Side-chain chemistry at a nanobody interface with an iron-sulfur cluster assembly accessory protein

The site posed a mixed chemical problem: a binder had to cover nonpolar side chains, satisfy exposed backbone groups along a strand, and accommodate neighbouring charges of both signs. The target was an iron-sulfur cluster assembly accessory protein from a Gammaproteobacteria bacterium, and the binder was a nanobody. No binding measurements entered this work, and every structure and outcome was a prediction.

Target sequence: MLTITADAAAFIRQSAEQGNAQGLSLRVAAQRKESGEIEYAIGFDEATDDDIEFKTADVKVIVSPVYADLLQNCVMDYAEITPGERRIIFMNPNDPAYVPPTNVSGDVPQK

Starting nanobody: EVQLVESGGGLVQAGGSLRLSCVASGINFSGNSLAWYRQPPGNERDWVATIGDTLKYYADSVKGRFTVSRDNAKNTLYLQMNSLEPEDTATYYCWDFLNAIWGQGTLVTVSS

Computed backbone of the complex, before any changes:
């Protein structure tokens, strides 16, 4: 099951408000590439009869049963990727390209 | 200073075609999930199409008529709109999900 952190949920709600899309659900689509890596396609959309609908961190989410397995135990977060720049990231154990945010290298304070 | 700028909108007769472009500055589109939305006059914003690296996804109302594509070297997102109908009349917005950036929109008017 895909989950969304509180920081990511706040960012998503703000983005929906800015785009006048508050009445829509967050569609999270995924596909495994030939490399084995997972690509995502995300947007605000209306649910169809075939969609799996759920709520996480007060965000309505829709996914298709066709790719739902690719999102198992995936966590969507909103994190700083470079100094002063934050973006949505996917911490997905099903994706071999997954690189978790880390504070162990000399780039980030240990505490 | 990240910006998305749409262009290519205009007035077209039903059955006609338009190609929209969305050019990004300040970011690299490669690896981003990008989408097109539209807001018809007096209505809520509707999803139109989404593109990842290779995955393309369309609203049922536009499937078969619209084609989303991207050119990462030009940092540009495209929407080819064919067989336009009056119901396609809307302001079209591009959206970069990972950076949470909306474009300012380009108006498409389809006359009967």

Both chains were numbered sequentially, without an antibody numbering scheme. Every mutation was made in the nanobody, and each variant was compared with the working design, the best sequence up to that point.

The first variant, F97V, altered a CDR3 phenylalanine that rested against target I12, I42 and I88. The predicted result was a setback. No reliable binding arrangement emerged, and valine was probably too short to span these nonpolar side chains.

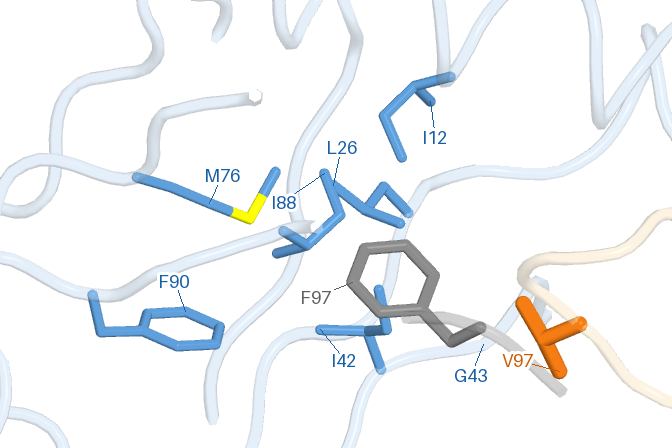
F97V near target I12, I42 and I88, with the old side chain in gray, the new one in orange and target residues in blue. Dashes in these pictures mark polar contacts in a single prediction; the text goes by what most predictions agree on, which may be fewer bonds.

L55H replaced a CDR2 leucine that touched target A29, Q31, E39 and A41 and hydrogen-bonded to E39 through its backbone. It produced a loss in modelled binding, and its placement was uncertain. A flat, polar ring may have suited the two alanines less well than leucine did.

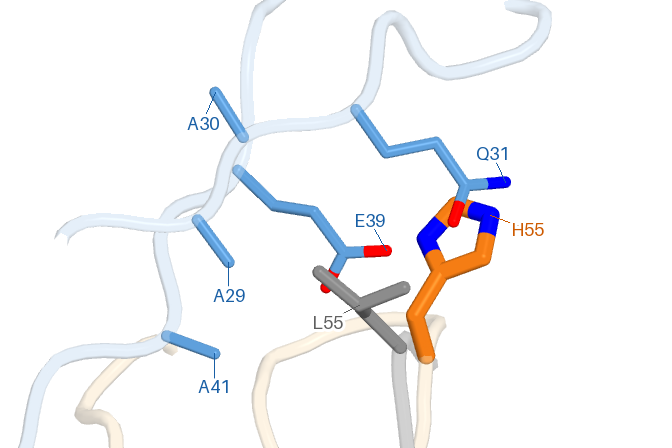
L55H overlaid on the earlier pose, beside target A29, Q31, E39 and A41.

T50G removed a CDR2 side chain that lay against target A41. The variant and the working design were computed to be about equivalent. Glycine made no persistent contact, suggesting that the threonine contributed little at this stage. T50 was retained.

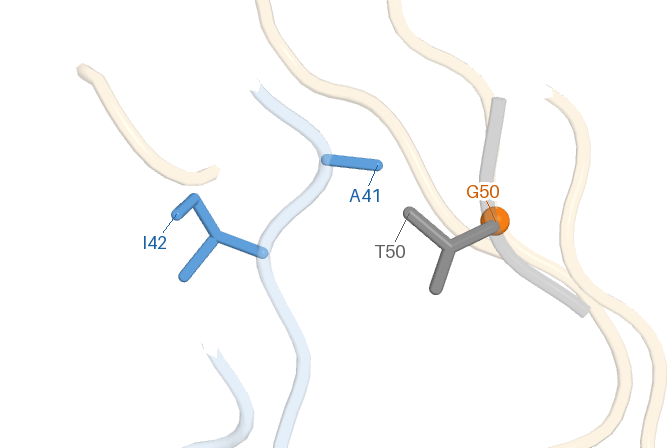
T50G beside target A41 and I42.

Y57L exchanged a CDR2 tyrosine that contacted target R27 and A29. It was predicted to enhance affinity and entered the working design. Leucine touched target A29, A41 and Y67. Nanobody T50 also gained packing and a hydrogen bond to the backbone at target I42, while nanobody D53 gained packing against target K33. The smaller side chain plausibly let the whole loop settle closer.

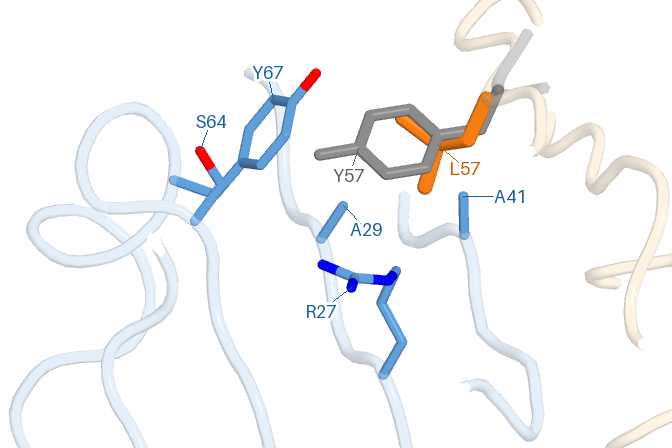
Y57L among target R27, A29, A41 and Y67.

S33D and D53E were introduced together. In CDR1, S33 hydrogen-bonded to the backbone of target I42; in CDR2, D53 formed a salt bridge with target K33 and a backbone hydrogen bond to target E39, whose like charge lay close. In the model, the pair appeared to hurt binding severely, leaving no dependable pose. Aspartate could have lost the serine's hydrogen bond, or glutamate could have overreached the lysine, but the effects were not separated.

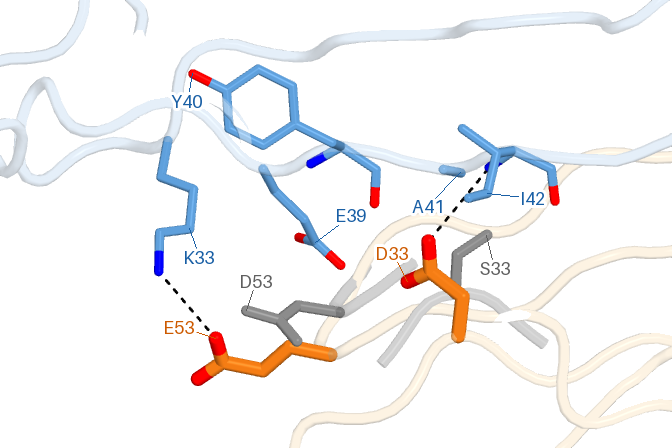
S33D and D53E near target K33, E39 and I42.

G52L and F97W changed a CDR2 glycine that grazed target E39, Y40 and A41, and the phenylalanine now contacting target I42, M76, I88 and F90. The computed outcome was a major setback. The complex could not be modelled with confidence, and either enlargement might have crowded the interface.

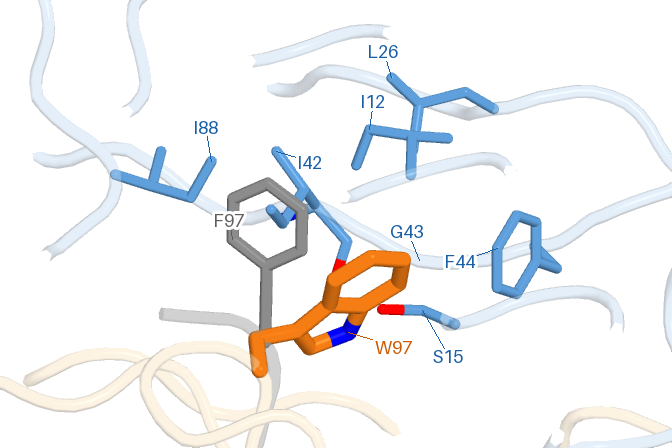
F97W among target I12, L26, I42 and I88.

D53S replaced the aspartate that paired with target K33 and lay against target E39. This brought a large loss in predicted binding, with no well-defined arrangement. Serine relieved the like-charge pairing with E39 but could not form a salt bridge, so the attraction to K33 seemed to matter more.

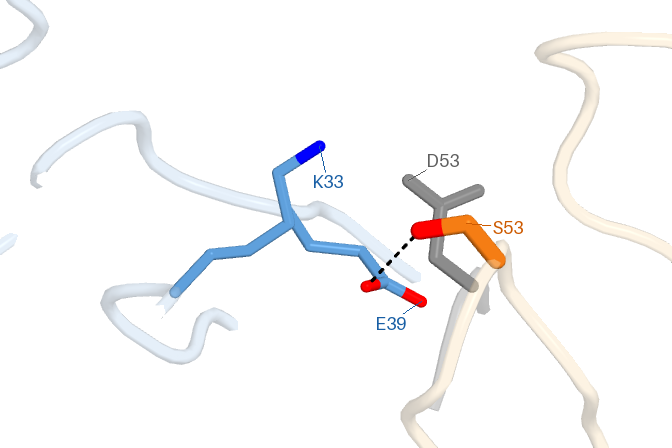
D53S beside target K33 and E39.

D53H placed an imidazole at the same position next to target K33 and E39. It was modelled as worse than the working design. The nanobody adopted a different pose, in which histidine had no lasting target contact. This again suggested that the carboxylate helped hold the loop in place.

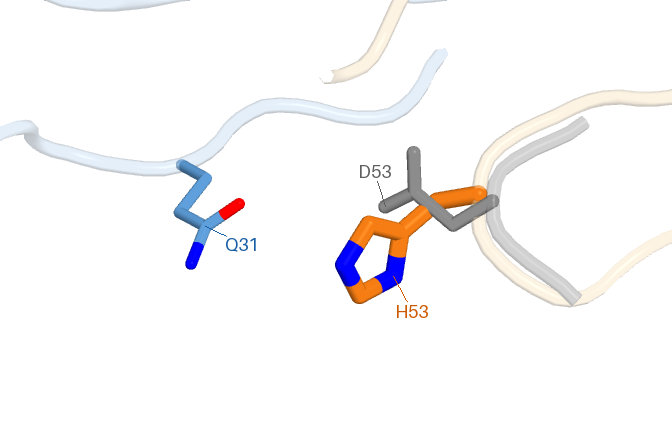
D53H near target Q31, with the earlier nanobody overlaid on the variant's pose.

G52I and W95Y altered the glycine bordering target E39 to A41 and a CDR3 tryptophan that hydrogen-bonded to target S15 and lay on target F44. Together they were predicted to reduce affinity sharply, and no trustworthy pose was found. Branched isoleucine may have lacked room, although the tyrosine's share remained unknown.

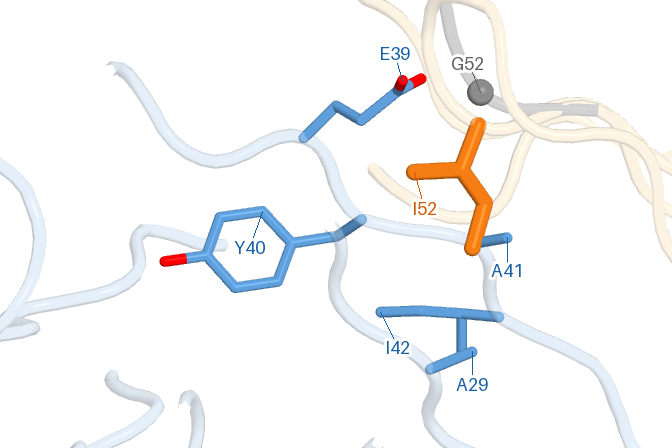
G52I overlaid on the earlier pose, beside target E39, Y40 and A41.

L55G removed the leucine side chain, which by then touched target A29, A30, Q31, E39, A41 and Y67. Modelled binding appeared to suffer greatly, and the nanobody had no clear placement. Glycine could in principle keep the backbone hydrogen bond, so this result, like L55H, pointed to the value of leucine's nonpolar packing.

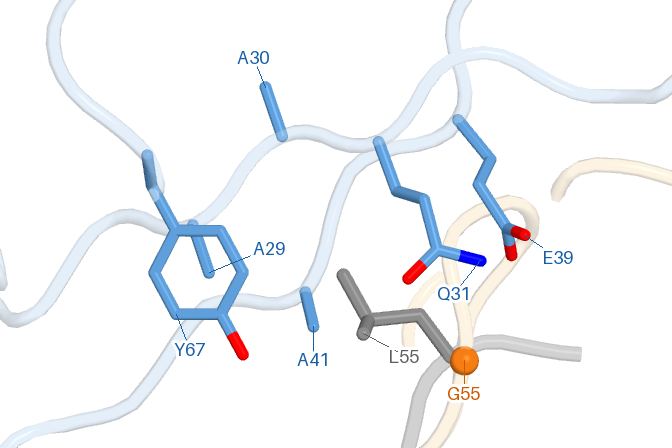
L55G overlaid on the earlier pose, among target A29, Q31, A41 and Y67.

D53R and A100R replaced the partner of target K33 and a CDR3 alanine resting on target F11. The prediction was a severe setback, without a credible complex. Arginine at 53 would have set like charges together, and at 100 it may have been too bulky beside the target helix; neither was tested alone.

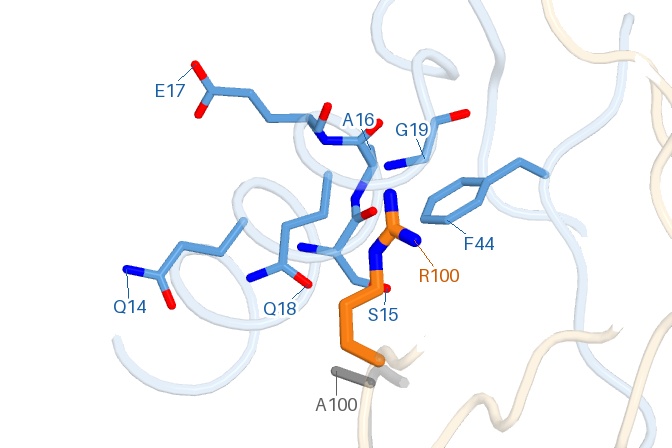
A100R overlaid on the earlier pose, near target Q14, S15 and Q18.

G52T added a side chain where glycine only skimmed target E39, Y40 and A41. It lowered computed binding. Threonine hydrogen-bonded to target E39 and touched E39 and A41, but nanobody T50 lost its contacts with target A41 and I42, including the hydrogen bond. The added bulk apparently wedged that part of the loop away from the strand.

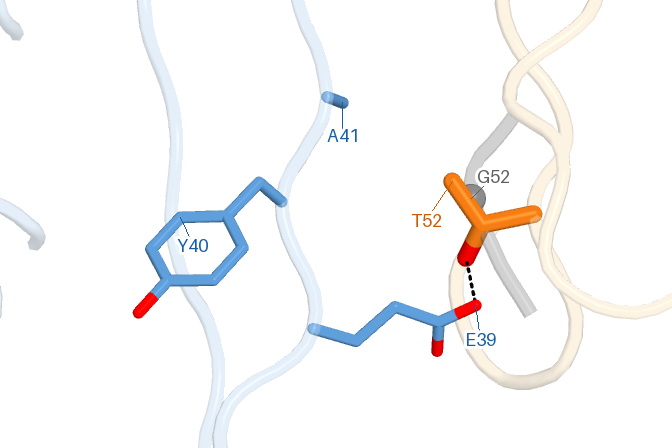
G52T beside target E39, Y40 and A41.

G52D and L98V changed the same glycine and a CDR3 leucine lying against target R87 and I88. The variant was modelled as far worse than the working design and could not be positioned reliably. Aspartate may have been crowded or repelled by target E39, while valine may have shortened the reach of CDR3.

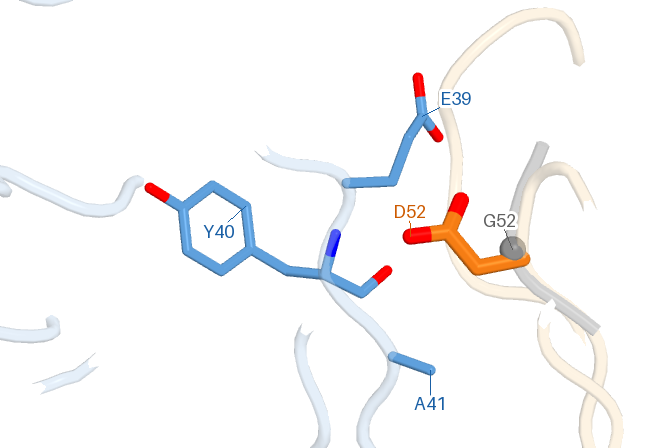
G52D beside target E39, Y40 and A41.

L98Y and N99Y replaced that leucine on target R87 and I88 and a CDR3 asparagine that made only marginal contact with target F11 and R87. The pair was predicted to enhance affinity, and both mutations were carried forward. Y98 lay against target R87 and F90 and formed a backbone-to-backbone hydrogen bond with target I88. Y99 touched target E85 and R87 and hydrogen-bonded to E85, while nanobody A100 gained contact with target S15. The rings probably covered the nonpolar stems of the charged residues, although credit could not be divided from this variant.

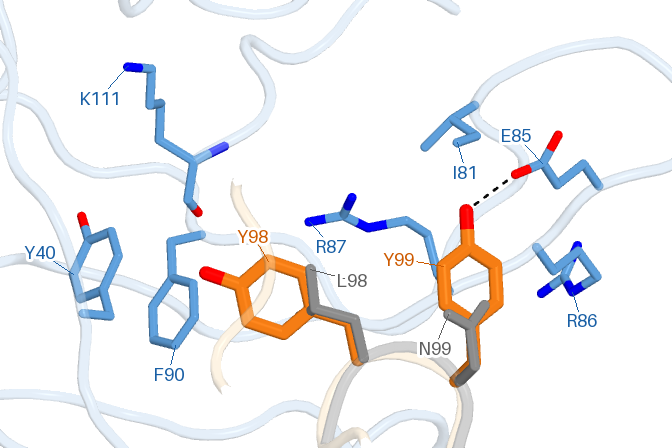
L98Y and N99Y near target E85, R87 and F90.

Y99S kept a hydroxyl but removed the ring that contacted target E85 and R87. It seemed to weaken binding in the model. Serine merely brushed target F11, and nanobody Y98 lost its backbone bond to target I88. Y99 therefore appeared both to reach E85 and to steady its neighbour, and it was retained.

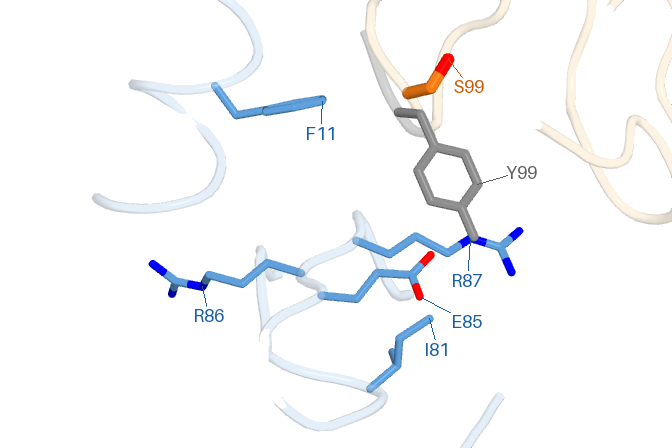
Y99S near target F11, E85 and R87.

W95H exchanged the tryptophan that hydrogen-bonded to target S15 and covered target G43 and F44. The predicted result was a large improvement, and the mutation joined the working design. Histidine kept the bond to S15 but gave up the packing, and nanobody F97 lost contact with target F90. These contacts did not explain the gain; relief of crowding was one possibility.

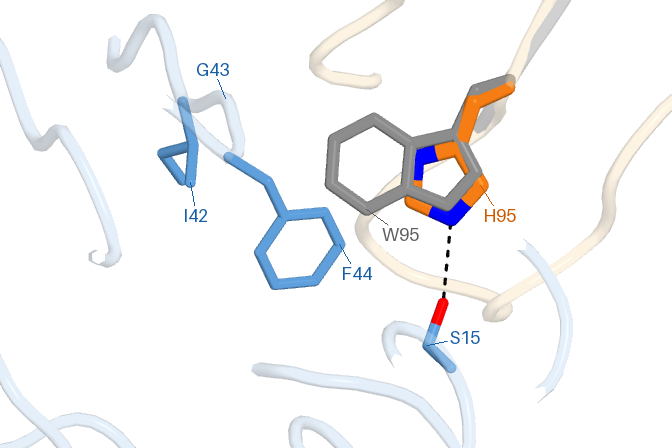
W95H near target S15, G43 and F44.

The best design overall carried Y57L, W95H, L98Y and N99Y. Its interface was modelled with confidence, and its predicted binding was far better than that of the starting nanobody.

Final nanobody: EVQLVESGGGLVQAGGSLRLSCVASGINFSGNSLAWYRQPPGNERDWVATIGDTLKLYADSVKGRFTVSRDNAKNTLYLQMNSLEPEDTATYYCHDFYYAIWGQGTLVTVSS

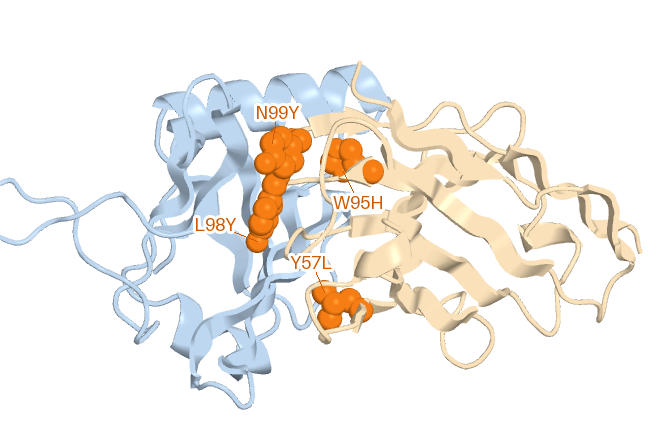
The final complex, with the target in pale blue, the nanobody in pale orange and the mutated side chains as orange spheres.

Taken together, the predictions favored a binder that lay close along the target strand from E39 to F44, with nanobody S33, Y37 and T50 hydrogen-bonding to its backbone. In CDR2, they favored leucines at 55 and 57 over target A29, A41 and Y67, aspartate at 53 opposite target K33, and glycine at 52 to leave room. In CDR3, they favored phenylalanine at 97 among target I12, L26, I42, M76 and I88, and a compact hydrogen-bonding histidine at 95 beside target S15. Tyrosines at 98 and 99 suited the surface around target E85, R87 and F90, with more direct evidence for 99. The predictions weighed against adding a side chain at 52, removing the charge at 53, shrinking 55, 97 or 99, and making 55 polar.